# Designing a minibinder against dodecin

The target is dodecin from Archaea.

Target sequence: MTFVKIIETIGSSPQNWEDAVQNAVEEATQLPIFKSKSKITGVNIKNFDVEVEDNRVTRFLCRVEILLE

Starting binder sequence: DDDDGDKKILKIREYLDDDDDDDDEGYYAYIEFTKDGDDVTVKSKYTEKFLKAYDEEYNLDDLLDEIEEIKEYLELT

The two are predicted to dock like this:
Amino acid sequence: MTFVKIIETIGSSPQNWEDAVQNAVEEATQLPIFKSKSKITGVNIKNFDVEVEDNRVTRFLCRVEILLE
Amino acid sequence: DDDDGDKKILKIREYLDDDDDDDDEGYYAYIEFTKDGDDVTVKSKYTEKFLKAYDEEYNLDDLLDEIEEIKEYLELT
Repeated sequence: MTFVKIIETIGSSPQNWEDAVQNAVEEATQLPIFKSKSKITGVNIKNFDVEVEDNRVTRFLCRVEILLE
Repeated sequence: DDDDGDKKILKIREYLDDDDDDDDEGYYAYIEFTKDGDDVTVKSKYTEKFLKAYDEEYNLDDLLDEIEEIKEYLELT
């Protein structure tokens, strides 16, 4: 019997999607997650997006699900 | 809502993988935080099975404390 917790959030970076994923994970670790001192055991990428200005990509975005145990 | 682009949505799901019938319902606890300017609102849905199982294994007050702590964190950021 195991309780599973999943956090869905969006990360971003001006450089690339890899950095955007890392930023999303880092942001999630700053949440005051209940007392479990839970460890991230997996990340599921839901979607990659970008922001465009003047026909140029200016930001890389990712929507992630972060699995905690 | 790009022009209103200060909205931030954080979604948290919790579930208990105990038997096959429980898997058909998808999420057992769903908590959504929406930050819109200075306001943070919380929407939640729970199944009765989740609440009973959580309170038997842990303390349901601990779940409520976690939600409040996250809400306060979002209000500061």

All structures and binding effects described here are computed predictions, not measurements.

## 1. E57I+E66V+I70L

What happens when the binder trades two glutamates for hydrophobic residues and an isoleucine for leucine, in E57I+E66V+I70L?

Prediction: Affinity is far lower than for the starting design, which remains the baseline. Originally, E57 in helix 1 rests against target F3. In helix 2, E66 touches target I33 and forms a salt bridge with target K5, while I70 meets target P32. The candidate cannot be placed reliably on the target, so no single change can be blamed.

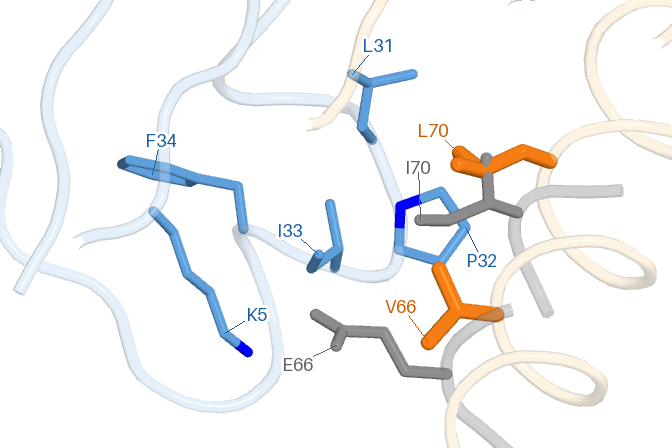
I70L and E66V near target K5, P32 and I33, with old side chains gray, new ones orange and target residues blue. Here and below, any dashes link polar atoms that lie close in one sampled model; some don't hold up in repeat predictions, and the text doesn't count them.

## 2. I9A+L10E+L16M+E69S

How does I9A+L10E+L16M+E69S fare, with three changes in strand 1 and one in helix 2?

Prediction: Modelled affinity is much lower, and the baseline stays. Binder L10 had covered target L31, L16 had lain along target M1 to F3, and E69 had met target P32; I9 only grazed the target. The new binding geometry is uncertain. A charge beside target L31 is a plausible cost, but it is not tested alone.

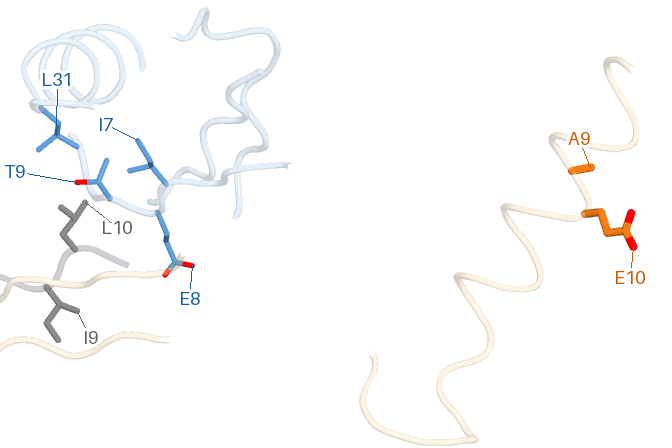
L10E and I9A, overlaid on the baseline pose, near target I7, E8, T9 and L31.

## 3. D65N

Does removing a negative charge from helix 2 with D65N matter?

Prediction: Expected affinity is essentially unchanged, and the change is not kept. Neither aspartate nor asparagine makes a lasting contact with the target here, which probably explains the indifference.

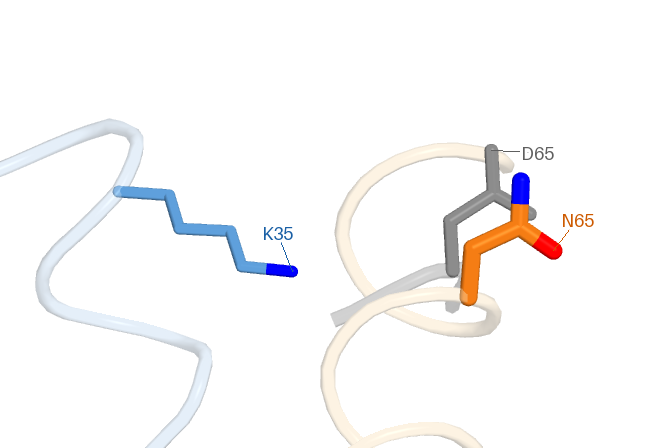
D65N shown with target K35.

## 4. F50Y

What does a hydroxyl on a helix 1 ring do, in F50Y?

Prediction: Computed affinity stays about level, so F50 remains. The phenylalanine lies against target F3, whereas the tyrosine has no stable contact, and binder Y54 and Y58 also let go of that ring. Binder Y27 reaches it instead, and I12 shifts from target K5 to target I33. The rearrangement may offset the losses.

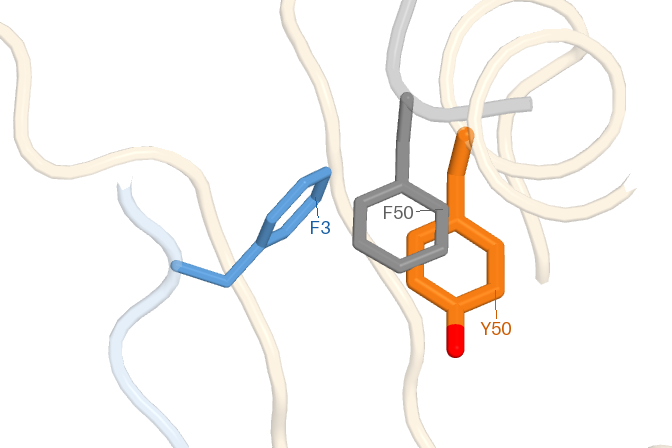
F50Y shown with target F3.

## 5. E69V

Binder E69, in helix 2, sits against target P32. What comes of E69V?

Prediction: This candidate has lower predicted affinity and is set aside. Valine still touches the proline, but binder Y73 loses its contact with target Q30. A side chain branched close to the backbone may sit awkwardly at this point in the helix, although the contacts do not establish that.

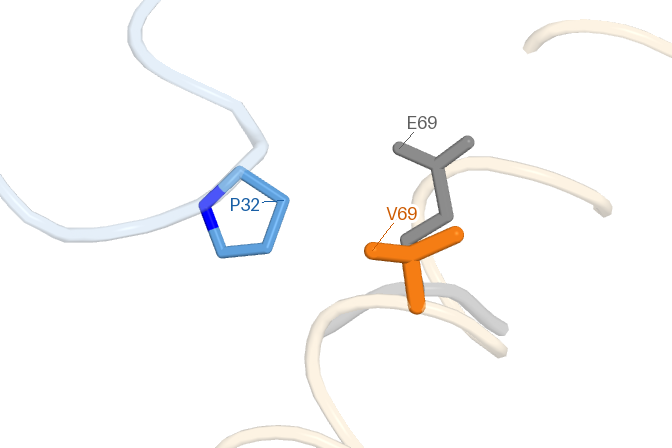
E69V beside target P32.

## 6. A53V

What if a helix 1 alanine grows, as in A53V?

Prediction: There is no appreciable change in expected affinity, and the baseline holds. Alanine only brushes target F3, while valine makes full contact. Binder F50, Y54, E57 and Y58 already surround that ring, so another neighbour may have little to add.

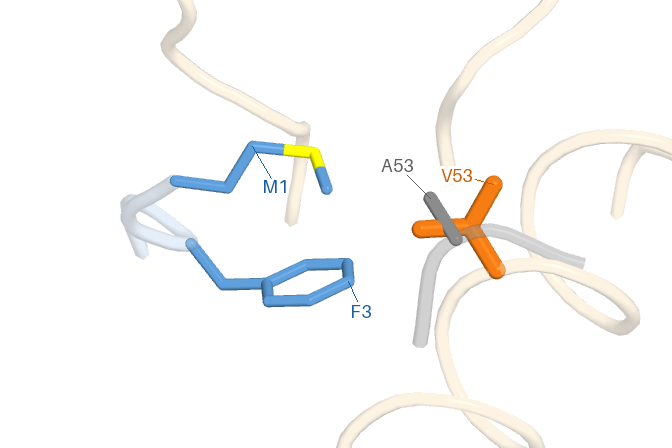
A53V near target M1 and F3.

## 7. L16F+D65E+E66D+I70T

Where does L16F+D65E+E66D+I70T, which alters strand 1 and helix 2, leave the binder?

Prediction: Modelled affinity is about the same, and none of the changes is adopted. F16 covers target M1 to F3 as leucine did, and binder position 65 stays out of contact. The shorter D66 loses the salt bridge to target K5, while T70 keeps target P32 and hydrogen-bonds to the backbone of target I33. Elsewhere, binder I12 gains target I33, but E57 and Y73 release target F3 and Q30, respectively. Gains and losses may cancel.

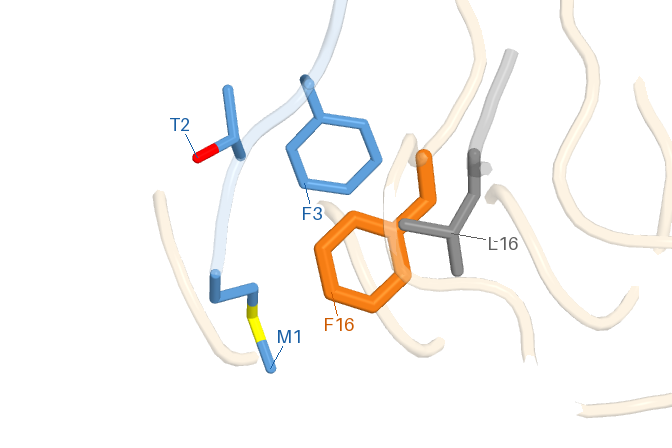
L16F alongside target M1, T2 and F3.

## 8. R13K+E14D+F50Y+E66L

How does the interface respond to R13K+E14D+F50Y+E66L?

Prediction: Affinity is computed to be much as before, leaving the baseline in place. In strand 1, K13 keeps the backbone hydrogen bond with target I6 but lacks arginine's salt bridges to target E8 and E65. D14 and Y50 both touch target F3, and L66 exchanges the bridge to target K5 for contact with target P32. These salt bridges seem replaceable, at least when nonpolar contact is added.

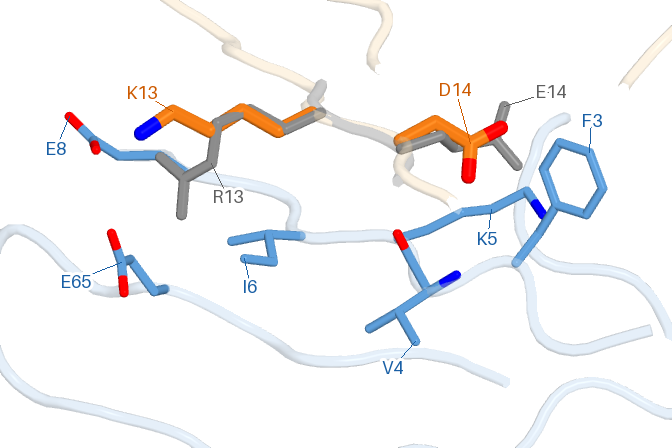
R13K and E14D with target F3, K5, I6, E8 and E65.

## 9. L10I

Can swapping leucine for its isomer in strand 1, L10I, make a difference?

Prediction: Yes, predicted affinity is higher, and L10I enters the baseline. Both side chains rest on target L31. The new contacts come from nearby binder K8, which now hydrogen-bonds to the backbone of target I10 and forms a salt bridge with target E27. Isoleucine favors an extended backbone, so it may steady this end of the strand and position the lysine.

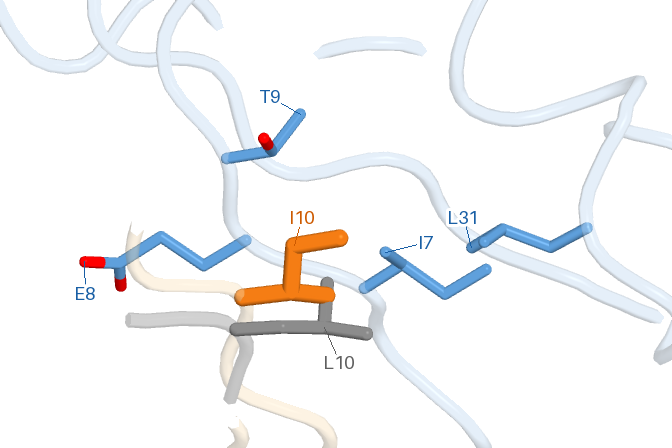
L10I among target I7, E8, T9 and L31.

## 10. D1P+D4E+K8Y+D17V

What follows from D1P+D4E+K8Y+D17V, in the opening loop and at both ends of strand 1?

Prediction: Expected affinity comes out lower, so the baseline is retained. Binder positions 1 and 4 stay clear of the target, and V17 preserves the contacts with target T2 and V4. Y8 hydrogen-bonds to target T9 and E27 but gives up lysine's salt bridge and its bond to the target I10 backbone. Binder E69 also loses a bridge to target K35. The missing positive charge may matter, though D17V could contribute too.

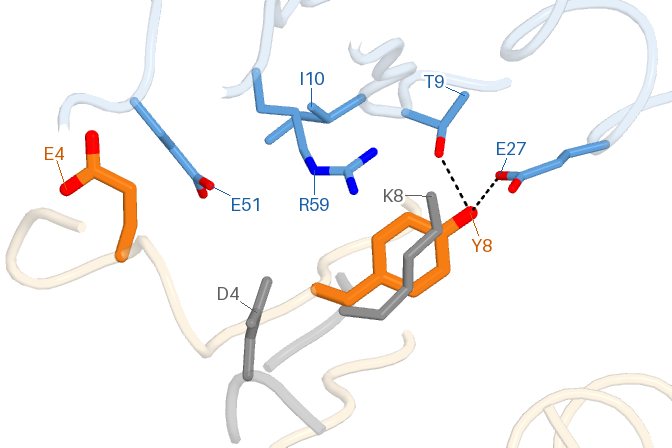
K8Y and D4E with target T9, I10, E27, E51 and R59.

## 11. R13F+Y15I+I70F

Suppose strand 1 and helix 2 receive new hydrophobic side chains, R13F+Y15I+I70F. What then?

Prediction: The result is far lower modelled affinity, and the candidate is dropped. Backbone pairing with target I6 and V4 survives, but F13 cannot form arginine's salt bridges, and I15 lacks tyrosine's packing against target V4. F70 touches target L31 and P32 but leaves target I33. Binder K8, K11 and E57 lose interactions as well, suggesting a widely disturbed fit that backbone pairing cannot make up for.

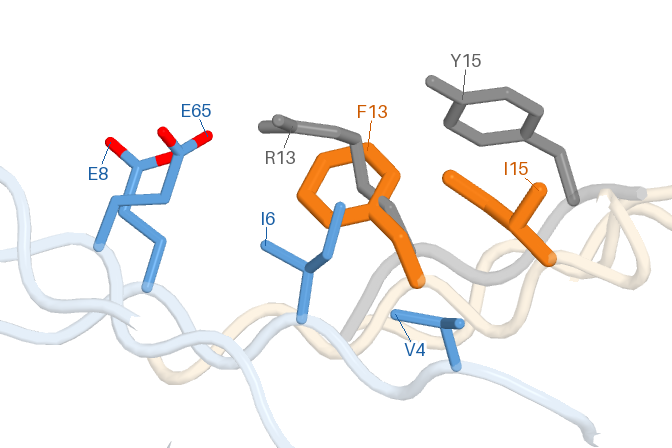
R13F and Y15I opposite target V4, I6, E8 and E65.

## 12. D17I

What does D17I, at the end of strand 1, do by itself?

Prediction: It lowers computed affinity, and D17 stays. Isoleucine retains the backbone hydrogen bond with target T2 and the contact with target V4. The losses lie elsewhere: binder Y15 leaves target V4, K8 loses its bond to the target I10 backbone, and E69 parts from target K35. The strand may shift, but the local contacts do not show why.

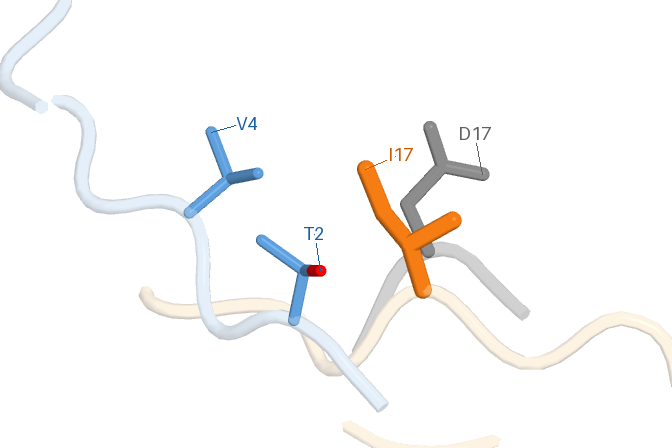
D17I next to target T2 and V4.

## 13. F50Q

How does a polar amide compare with an aromatic ring in helix 1, in F50Q?

Prediction: Affinity is expected to be much lower, and F50 is kept. Phenylalanine had packed against target F3; with glutamine, no dependable binding arrangement emerges. Since tyrosine was tolerated even without steady target contact, a ring here may support the binder's own fold as well as the interface.

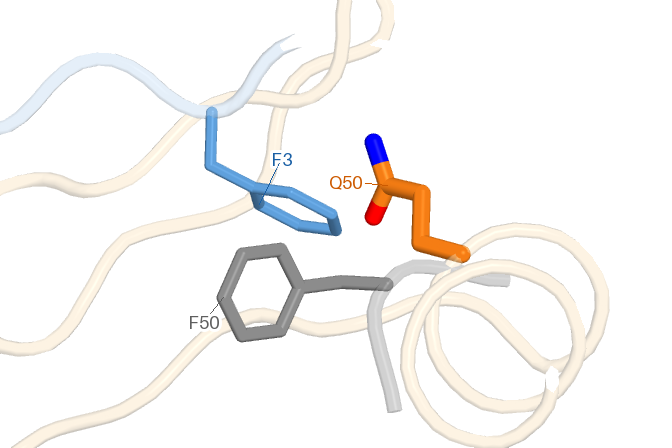
F50Q shown with target F3.

## 14. K11R+E69A+I70T

What is the effect of K11R+E69A+I70T, a larger basic residue in strand 1 with two smaller residues in helix 2?

Prediction: Modelled affinity is higher, and all three changes join the baseline. R11 maintains the backbone pairing and salt bridge with target E8, despite approaching the like charge of target R63. A69 still touches target P32 but has no bridge to target K35. T70 nestles against target L31, P32 and I33 and hydrogen-bonds to the I33 backbone.

Binder I10, I12 and L74 gain contacts with target T9, I33 and L31, respectively, while E66 loses its bridge to target K5. Threonine's methyl and hydroxyl seem suited to a nonpolar patch with an accessible backbone. Yet I70T also appeared in candidate 7, with no net gain, so the credit belongs to the combination.

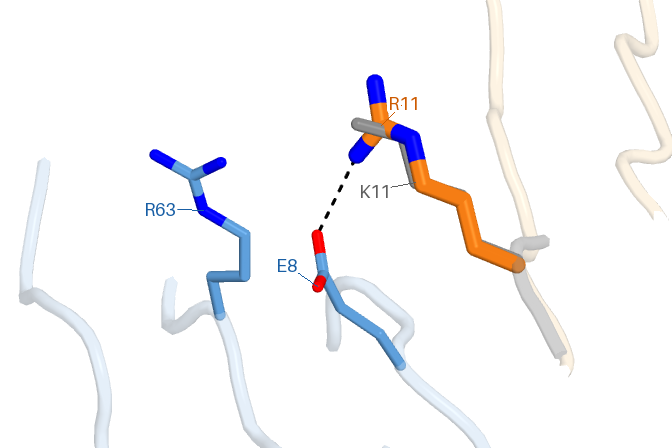
K11R near target E8 and R63.

## 15. I12V+L16A+D17I+Y27R

Which way does I12V+L16A+D17I+Y27R go, with three changes in strand 1 and one in the following loop?

Prediction: This candidate reaches higher predicted affinity and becomes the baseline. The smaller V12 still contacts target K5, I7 and I33, A16 still meets target M1 and F3, and I17 holds target T2 and V4. R27 newly reaches target M1, and binder F33 in strand 2 meets target I33, although binder I10 loses target T9.

Trimming side chains may let the surfaces settle closer, but no change is isolated. D17I alone lowered predicted affinity, so either its effect depends on its neighbours or the other changes outweigh it.

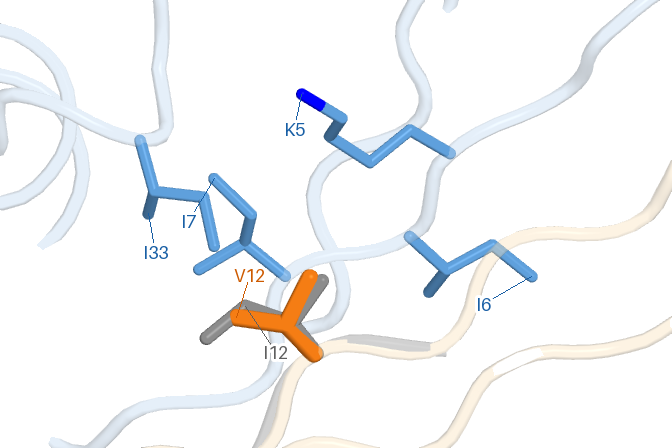
I12V among target K5, I6, I7 and I33.

## 16. I9M+I10K+E66R+Y73L

What happens with I9M+I10K+E66R+Y73L, which makes strand 1 and helix 2 more positive?

Prediction: Computed affinity is far lower, and the baseline stands. There, binder I10 covers target L31, E66 pairs with target K35, and Y73 spans target Q30 to P32, while I9 is peripheral. The candidate has no trustworthy bound structure. Lysine beside a leucine, arginine facing a lysine and the loss of a broad ring are all possible causes.

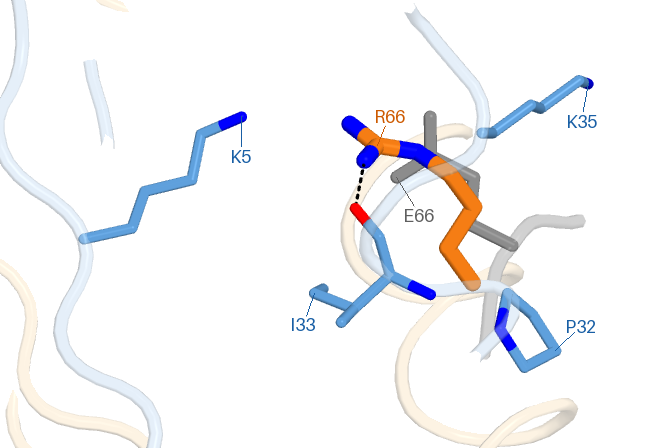
E66R shown with target K5, P32, I33 and K35.

## 17. V12L+A53R+Y54V+E66D

How does V12L+A53R+Y54V+E66D, spread over strand 1 and both helices, compare?

Prediction: Much lower expected affinity leaves the baseline as it is. L12 only skims target I6 and I7, where valine was well seated. V54 loses tyrosine's contact with target F3 and its hydrogen bond to target K35, and D66 no longer bridges to that lysine. R53 reaches target F3, but binder F50 and E57 leave it. Loosening several patches together probably accounts for the size of the drop.

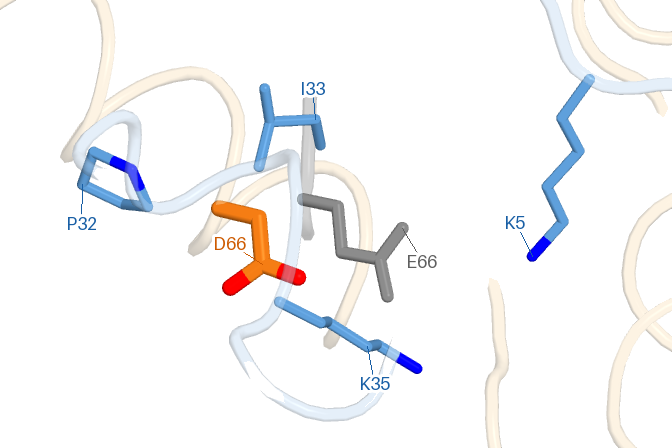
E66D shown with target K5, P32, I33 and K35.

## 18. D1Q+A16V+I31V+T70Y

What does D1Q+A16V+I31V+T70Y bring, with its aromatic ring in helix 2?

Prediction: Affinity is modelled as far lower, and the changes are discarded. Q1 makes no lasting contact, V16 keeps target M1 and F3, and V31 in strand 2 loses only a marginal touch. Y70 retains target L31 and P32 but loses both packing and hydrogen bonding with target I33. Binder D18 and R27 also leave target M1, and K8 loses its bond to the target backbone. Bulk at position 70 is a suspect, as in candidate 11, though neither isolates it.

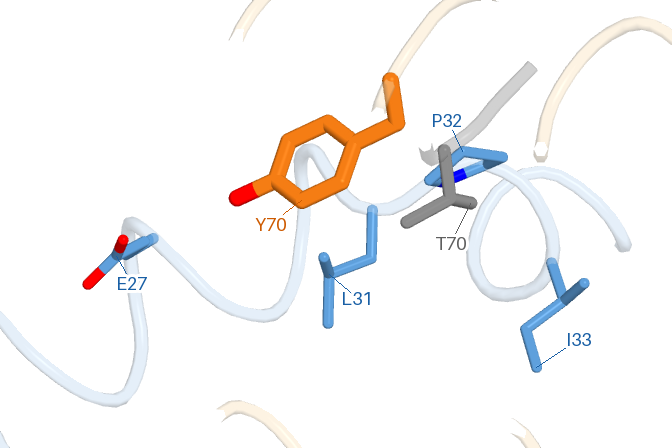
T70Y near target E27, L31, P32 and I33.

## What the predictions favor

The best design is candidate 15, which carries L10I+K11R+I12V+L16A+D17I+Y27R+E69A+I70T. Its predicted affinity is far higher than the starting design's, and its interface is modelled with confidence.

Final binder sequence: DDDDGDKKIIRVREYAIDDDDDDDEGRYAYIEFTKDGDDVTVKSKYTEKFLKAYDEEYNLDDLLDEIEATKEYLELT

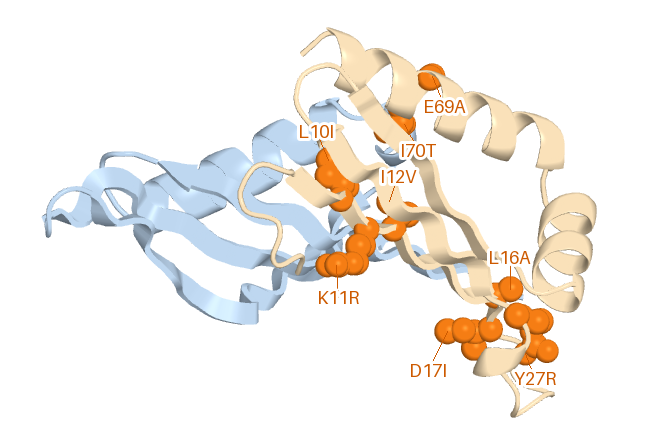
The final complex, with the target pale blue, the binder pale orange and side chains that differ from the start as orange spheres.

The predictions favor a binder strand whose positions 11, 13, 15 and 17 pair with the backbone of target E8, I6, V4 and T2. Along it, they favor isoleucine at 10 against target L31, the only gain traced to a single change, and basic residues at 8, 11 and 13 facing target E27 and E8. Small nonpolar residues at 12 and 16 work in combination with I17 and R27.

Target F3 is best surrounded by aromatic residues at binder positions 50, 54 and 58. The target's L31 to I33 patch suits alanine at 69, threonine at 70 and tyrosine at 73, with binder E66 pairing with target K35 nearby.

Single changes argue against glutamine at 50, valine at 69 and isoleucine at 17 without its accompanying changes. Combined changes suggest, less certainly, avoiding charge at 10, large rings at 70, and the removal of the tyrosines at 15, 54 and 73.